# Fitting an antibody to an acidic face of a SUKH-1 protein

One residue from the end of the target chain sits a phenylalanine, an oily ring on a surface crowded with glutamates. The target is an SMI1/KNR4 family (SUKH-1) protein from Flavobacteriaceae, possibly just one domain of it, and the binder is an antibody Fv. All structures and changes in binding described here are computed, and none is measured.

Target: MIKYEYLKEFEGNSGITSEKLSFLKLPERLPEDYIELLKQFNGGEGEVGEEYLVLHKADELIEINKDIEIAKFDKNIFVIGSNGGGEFVAIDFRNEKPIYILIPFIFEYDAIIELGSNIDELFERIYTVGFFE

Starting design: VH: EVQLQESGPSLVKPSQTLSLTCSVTGDSKSKHHVSWIRKFPGNKLEYMGYINRRGYTAYHPSLKSRISITRDTSKNQYYLQLNSVTTEDTATYYCARQGLWYWGQGTSVTVSS VL: DIVLTQSPATLSVTPGDSVSLSCRASQSVYDYLHWYQQKSHESPRLLIKYASTLASGIPSRFSGSGSGTDFTLSINSVETEDFGMYFCQQSFPPPFTFGGGTKLEIK

Backbone model:
């Protein structure tokens, strides 16, 4: 459960219904906590602590990942948002358990920053210490 | 209030290296995301690249062979180096922080014989 | 690269007029389009982020709308301080690109 104070300056869109979500054919490997986030907020943007966070709408996810050609870099990375400053927020499936990461828009493995293993950890890290600590 | 100030030579000869400094003041933080942008005569803006708070750099593909962005976090300074300049590199150069959201004052550079 | 085409190139108006500036993208940039103002001898200032979100400290007479390929910056009741250049910029997909600008000038 994301603490209410982390969302105070974040403007989330209305959640997506389960019916609409099922028509989008999103990757089945997406973590359940991320799917539940989309049902609460279908994307959005705003300040989380001292950082800016953009989360993409569910119906944009497939096309966005295609447009940036992330699969040519690594088919096990799926972009879900950005920080507004040249980095994407993504889910990294390269290992057994998925992890939320920050990756520059020019993709390099050495530049990846691990952000957390679930949505609660992601928001807490962004709020308390930011993307880069 | 955090401020950015560009500095460096206003005139550089063709084939030389353009070196510019972005000084960040008014902030206790020692690491910033800094982008470089230039505005050509005629108001065309070009994004050049950035250095993030972890020190990783990314450059516009058209400049990658000639550009270097570095920093000295102890001085809170960020550096642009552009090699082998031509008259086409004549522009006003800006640094910006937090992506492209907060810009410095800019410094004009002429590349001329 | 994404081409952003701004129109008109120049817009001559009297203070008090309401105006709209256009930015068209060569392919969808979703809502990842931003607007900047640059007055003579000043640096660019962010006005609108993500198509419609007013940046901090920007007067409410500025607004943005659109998505996909067609975007509009509106200024309700232009003030004398508003004359200058206006640029759009997209932040998706990389690399970031700018429009050619619209000059807002006094009639």
């Amino acid at each position: 459960m994301i603490k209410y104070e982390y969302l105070k300056e974040f403007e989330g869109n209305s959640g997506i219904t389960s019916e609409k979500l099922s028509f989008l054919k999103l990757p089945e490997r997406l973590p359940e906590d991320y799917i539940e986030l989309l049902k609460q907020f279908n994307g959005g943007e705003g300040e989380v602590g001292e950082e800016y966070l953009v989360l993409h709408k569910a119906d944009e996810l497939i096309e966005i990942n295609k447009d940036i050609e992330i699969a040519k870099f690594d088919k096990n990375i799926f972009v879900i948002g950005s920080n507004g400053g040249g980095e994407f927020v993504a889910i990294d499936f390269r290992n057994e358990k998925p992890i939320y990461i920050l990756i520059p828009f020019i993709f390099e493995y050495d530049a990846i920053i691990e952000l957390g293993s679930n949505i609660d950890e992601l928001f807490e890290r962004i709020y308390t210490v930011g993307f880069f600590e | 209030e955090v401020q950015l100030q560009e500095s460096g030579p206003s005139l550089v000869k063709p084939s030389q290296t353009l070196s510019l400094t972005c000084s960040v003041t008014g902030d206790s933080k020692s690491k910033h995301h800094v982008s470089w942008i230039r505005k050509f005569p005629g108001n065309k803006l070009e994004y050049m690249g950035y250095i993030n708070r972890r020190g990783y750099t990314a450059y516009h593909p058209s400049l990658k062979s000639r550009i270097s962005i570095t920093r000295d976090t102890s001085k809170n300074q960020y550096y642009l180096q552009l090699n082998s300049v031509t008259t086409e590199d004549t522009a006003t150069y800006y640094c910006a922080r937090q992506g492209l959201w907060y810009w410095g004052q800019g410094t004009s550079v002429t590349v001329s014989s | 690269d994404i081409v952003l085409t701004q129109s008109p190139a120049t817009l001559s108006v009297t203070p008090g007029d309401s105006v709209s500036l256009s930015c068209r993208a060569s392919q969808s940039v979703y809502d990842y389009l931003h607007w900047y103002q640059q007055k003579s001898h000043e640096s660019p200032r962010l006005l609108i982020k993500y198509a419609s979100t007013l940046a901090s400290g920007i007067p409410s007479r500025f607004s943005g709308s659109g998505s996909g390929t067609d975007f509009t910056l509106s200024i309700n009741s232009v003030e004398t301080e508003d004359f200058g250049m206006y640029f759009c910029q997209q932040s998706f997909p990389p690399p970031f690109t700018f429009g050619g600008g619209t000059k807002l000038e006094i009639k």

Numbering runs sequentially along each chain, not by an antibody scheme. Binder residues are marked VH or VL, and unmarked residues belong to the target. Each round mutates the best design so far and is compared with it.

## The flanks at Ile106 and Tyr52

Round 1: what does VH Ala58Leu do? The small CDR-H2 alanine rests against Ile106.

Prediction: the mutant underperforms in silico by a wide margin. Leucine reaches both Phe105 and Ile106, but the pose shifts, and VH Arg54 loses its packing and backbone hydrogen bond with Phe132. The extra bulk probably levers the loop out of place.

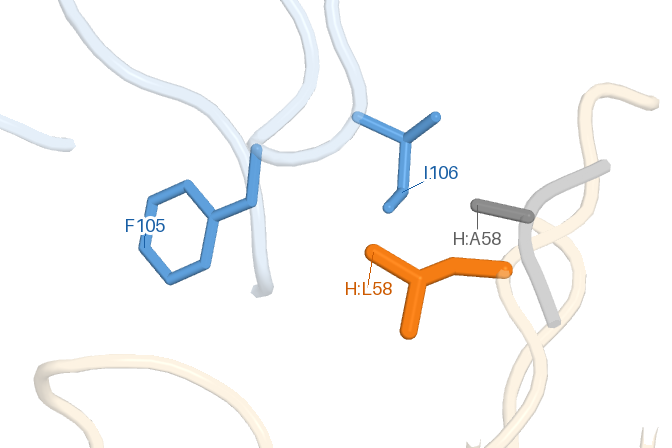
VH Ala58Leu beside Phe105 and Ile106, with the old side chain gray, the new one orange and target residues blue. In every panel, a dashed line is a polar contact in that particular model; the description keeps to bonds found in a majority of the models.

Round 2: how does VL Lys49Leu fare? This framework lysine lies against Tyr52.

Prediction: it underperforms badly in silico. Leucine still touches Tyr52, so the contacts leave the drop unexplained. One possibility is that a positive charge helps near such an acidic surface.

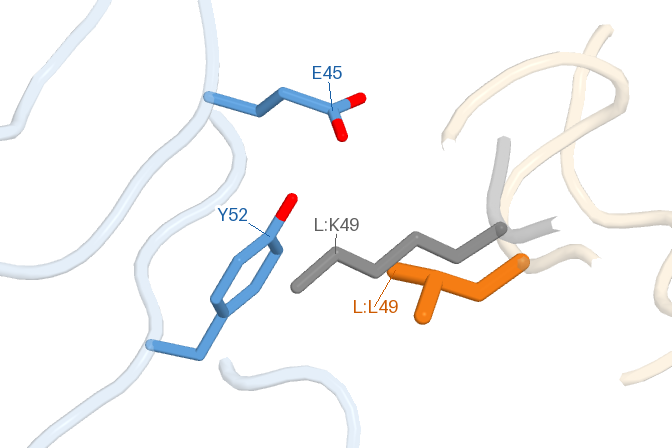
VL Lys49Leu with Glu45 and Tyr52.

## The glycine loop and Glu87

Round 3: what follows from VH His33Glu? The CDR-H1 histidine sits on Gly85 and hydrogen-bonds to its backbone.

Prediction: the mutant outperforms the start in silico and becomes the best design so far. Glutamate stays on Gly85 and bonds to the backbone of Gly86. Glycines leave their backbone exposed to polar partners, and this fit apparently outweighs having the like charge of Glu87 close by.

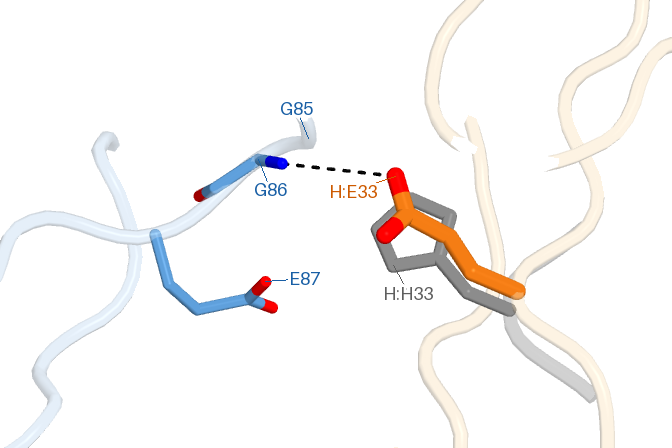
VH His33Glu with Gly85, Gly86 and Glu87.

Round 4: what about VH Asn52Asp/VL Tyr30Thr? The asparagine hydrogen-bonds to Glu87 and touches Phe132. The tyrosine lies along a helix at Glu63, Ile64 and Asp67, bonding to the aspartate.

Prediction: in silico, the pair underperforms severely. VH Asp52 loses both contacts and brings another negative charge to Glu87, while VH Tyr50 lets go of Gly86. VL Thr30 keeps only its packing on Ile64 and Asp67. Repulsion is a plausible cause, though neither mutation is tested alone.

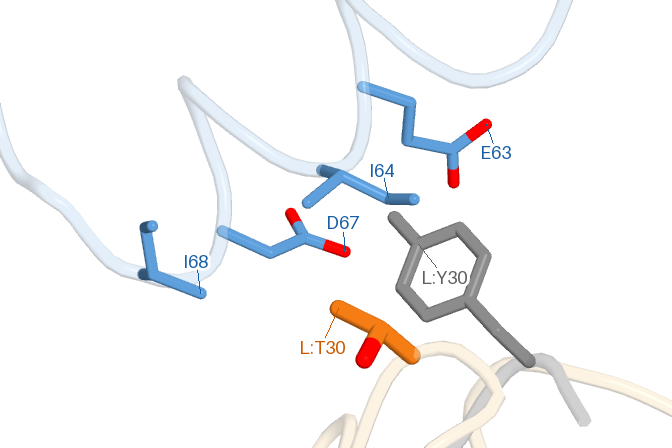
VL Tyr30Thr with Glu63, Ile64, Asp67 and Ile68.

## Around Phe132 and Phe105

Round 5: how does VH Arg53Pro/VL Pro94Ala compare? The arginine forms a salt bridge with Glu51 and leans on Phe132, while the CDR-L3 proline touches Phe105 and Ile106.

Prediction: this pair outperforms in silico, and both mutations are carried forward. VH Pro53 keeps Phe132 and VL Ala94 keeps Ile106. The Glu51 salt bridge goes, as does one between VH Lys29 and Glu50, but VH Ser30 and the backbone of VH Lys29 now hydrogen-bond to Glu50. A better-seated CDR-H1 may explain the gain, which cannot be assigned to either mutation.

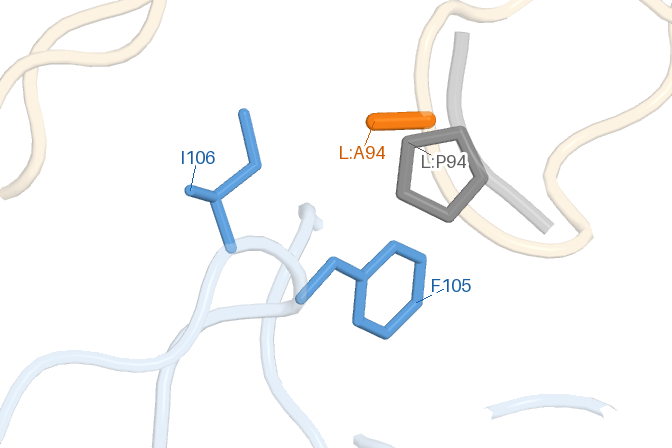
VL Pro94Ala with Phe105 and Ile106.

Round 6: what happens with VL Pro93Gly? This proline rests on Phe105.

Prediction: the two designs tie in silico, so proline stays. Glycine makes no lasting contact, and VL Phe92 slips off Ile64. Both contacts seem to contribute little.

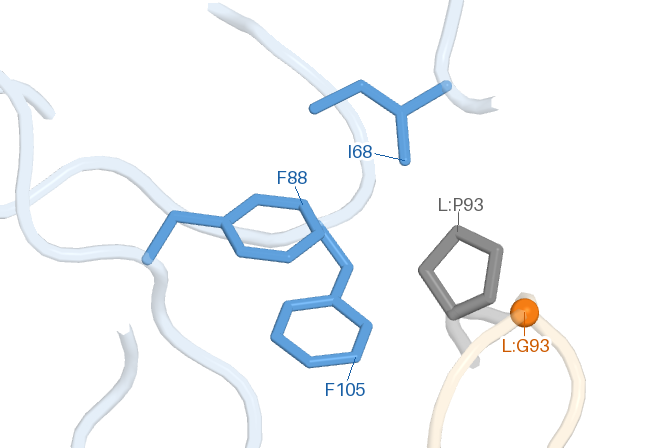
VL Pro93Gly with Ile68, Phe88 and Phe105.

Round 7: what is the effect of VH Arg54Ala/VH Tyr56Phe? The arginine touches Ile113 and bonds to the backbone of Phe132 and Glu133, near the like charge of Arg125. The tyrosine covers Pro104 and Ala111 and bonds to the backbone of Ile106.

Prediction: performance in silico is about level, and neither is kept. VH Ala54 touches Phe132, VH Phe56 packs against Pro104, Glu108 and Ala111, and VH Lys31 picks up Glu133. New contacts and relief from Arg125 may offset the lost hydrogen bonds.

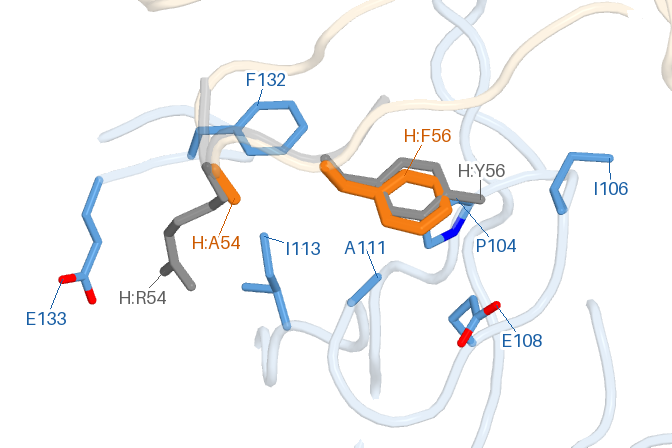
VH Arg54Ala/VH Tyr56Phe with Pro104, Ile106, Glu108, Ala111, Ile113, Phe132 and Glu133.

## The glycine loop and the Asp67 helix

Round 8: where does VH Gly99Leu/VL Tyr30Glu lead? The CDR-H3 glycine just grazes Gly84 and Gly85. The tyrosine lies over Glu63, Ile64 and Asp67, bonding to Asp67 and the Glu63 backbone.

Prediction: the pair underperforms drastically in silico. The complex cannot be modelled with confidence, so no new contacts can be read. Leucine might crowd the glycine loop, glutamate might be repelled by the acidic helix, or both.

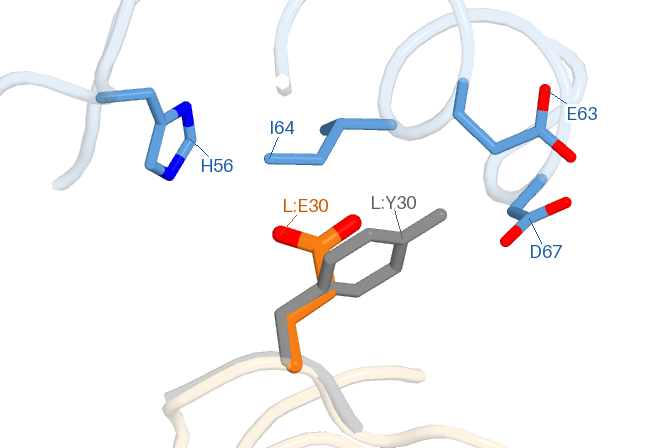
VL Tyr30Glu laid onto the earlier design's pose, with His56, Glu63, Ile64 and Asp67.

Round 9: what does VH Glu33Leu change? The glutamate now hydrogen-bonds to Asn83 and touches Gly85, Phe132 and the like-charged Glu87.

Prediction: leucine underperforms in silico and is dropped. It retains Glu87 and Phe132 but loses Asn83 and Gly85, and VH Lys29 and VH Ser30 lose their bonds to Glu50. Together with round 3, this suggests that a well-placed polar group matters more here than avoiding the like charge.

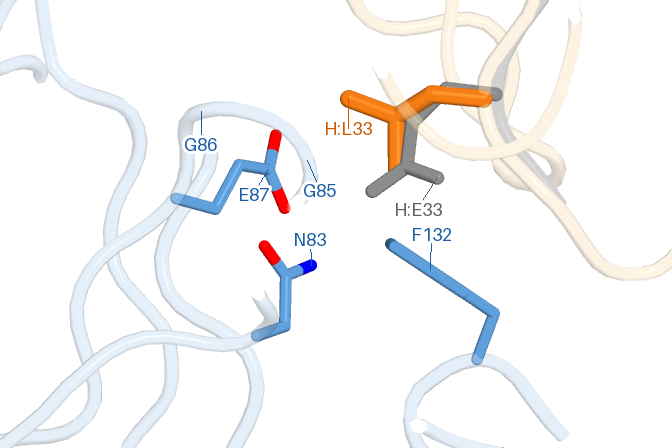
VH Glu33Leu with Asn83, Gly85, Gly86, Glu87 and Phe132.

Round 10: how does VL Tyr30Gln/VL Phe96Tyr do? The tyrosine spans Glu63, Ile64 and Asp67, and the phenylalanine meets Phe105.

Prediction: the pair roughly matches the best design so far in silico and is not adopted. VL Gln30 still touches Ile64 and bonds to Asp67, and VL Tyr96 stays on Phe105. A long hydrogen-bond donor seems able to replace the ring at VL position 30.

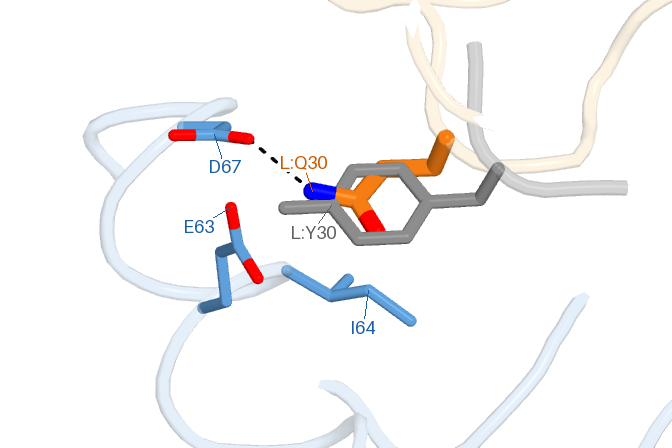
VL Tyr30Gln with Glu63, Ile64 and Asp67.

Round 11: what comes of VL Tyr30Arg/VL Tyr32Thr? The first tyrosine holds the Asp67 helix. The second hydrogen-bonds to His56 and packs against it and Ser82.

Prediction: there is no clear change in silico, and both tyrosines stay. VL Arg30 touches Ile64 and forms a salt bridge with Asp67, while VL Thr32 has no stable partner. Either the salt bridge compensates for the lost ring contacts, or they matter little.

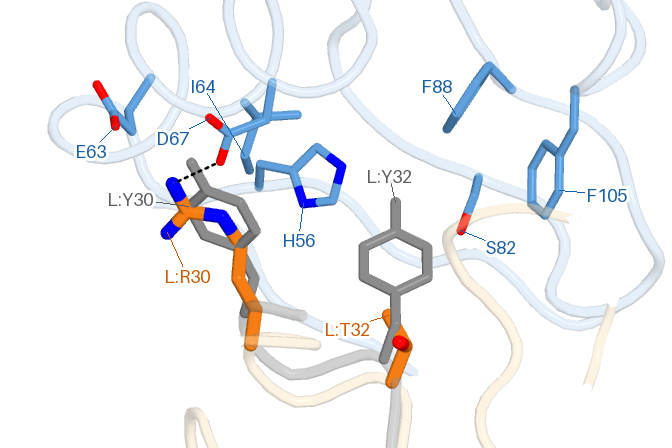
VL Tyr30Arg/VL Tyr32Thr with His56, Glu63, Ile64, Asp67, Ser82, Phe88 and Phe105.

## The aromatic contacts at Val54, Pro104 and His56

Round 12: what does VL Tyr50Phe do? This CDR-L2 ring covers Glu45, Tyr52, Val54 and Gly84, and the residue bonds to Ser82 and the Gly84 backbone.

Prediction: it performs about equally in silico, so tyrosine remains. Phenylalanine preserves the packing without the hydrogen bonds. The hydroxyl may gain little by trading water for target partners.

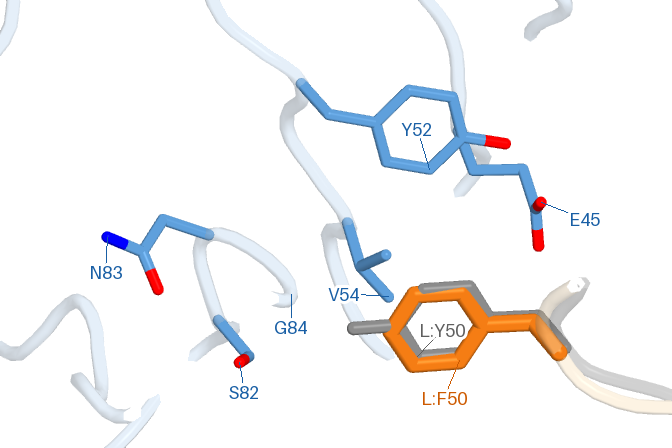
VL Tyr50Phe with Glu45, Tyr52, Val54, Ser82, Asn83 and Gly84.

Round 13: how does VH Tyr56Trp fare? The tyrosine rests on Pro104 and Ala111 and bonds to the Ile106 backbone.

Prediction: tryptophan draws level in silico and is not kept. Like phenylalanine in round 7, it covers Pro104, Glu108 and Ala111 without the hydrogen bond. This patch appears to accept rings of different sizes.

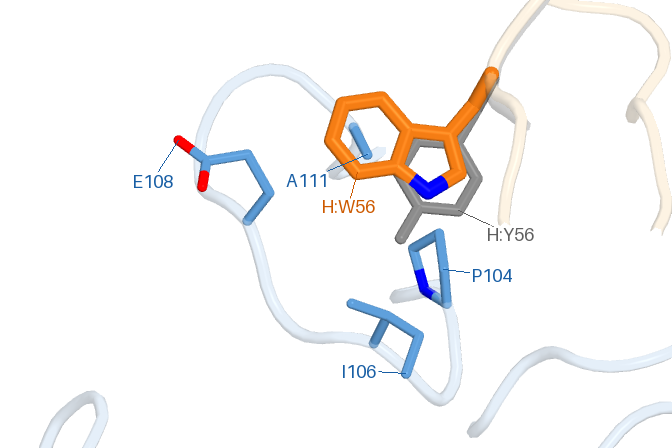
VH Tyr56Trp with Pro104, Ile106, Glu108 and Ala111.

Round 14: what does VL Tyr32Thr do alone? The tyrosine touches His56 and Ser82 and bonds to the histidine.

Prediction: in silico it neither outperforms nor underperforms, and tyrosine stays. Threonine again finds no steady partner. The ring therefore looks dispensable, which suggests that the salt bridge in round 11 had little to make up for and added little.

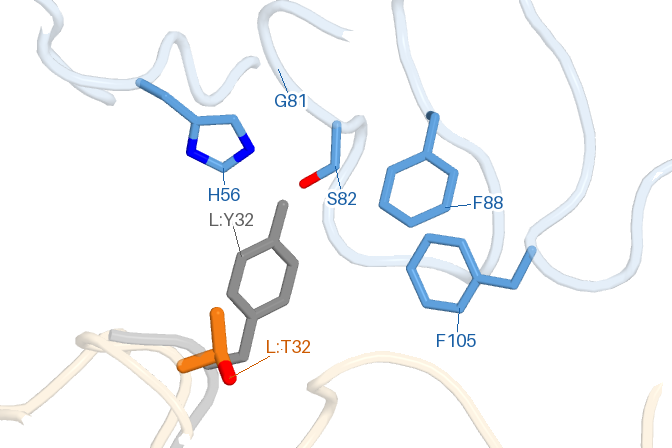
VL Tyr32Thr with His56, Gly81, Ser82, Phe88 and Phe105.

## What this target wants

The best design overall comes from round 5 and carries VH His33Glu/VH Arg53Pro/VL Pro94Ala. It outperforms the start in silico, with a confidently modelled interface.

Final design: VH: EVQLQESGPSLVKPSQTLSLTCSVTGDSKSKHEVSWIRKFPGNKLEYMGYINPRGYTAYHPSLKSRISITRDTSKNQYYLQLNSVTTEDTATYYCARQGLWYWGQGTSVTVSS VL: DIVLTQSPATLSVTPGDSVSLSCRASQSVYDYLHWYQQKSHESPRLLIKYASTLASGIPSRFSGSGSGTDFTLSINSVETEDFGMYFCQQSFPAPFTFGGGTKLEIK

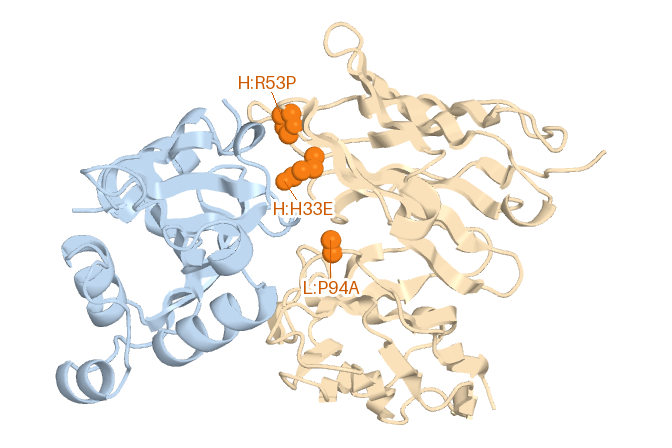
The final complex, with the target pale blue, the binder pale orange and side chains that differ from the start as orange spheres.

The predictions favor a close polar fit around the target's glycine loop. That means glutamate over histidine or leucine at VH 33, with VH Asn52 and VH Tyr50 bonding to Glu87 and CDR-H1 holding Glu50. VH Pro53 against Phe132 and VL Ala94 against Ile106 are favored as a pair. A small side chain suits VH 58, and lysine is preferred to leucine at VL 49.

Elsewhere the predictions are more permissive. VL 30 appears to accept tyrosine, glutamine or arginine, each reaching Ile64 and Asp67. Aromatic rings serve at VL 50 and VH 56 without a hydroxyl, and VL Tyr32 and VL Pro93 can each shrink at no clear cost.

The clearest mutations to avoid are leucines at VH 33, VH 58 and VL 49. Bulk at VH 99, acid at VH 52, and glutamate or threonine at VL 30 are also suspect, though each appears only in a pair. On this acidic face, the models favor judging each charge by the hydrogen bonds it can make as well as by its sign.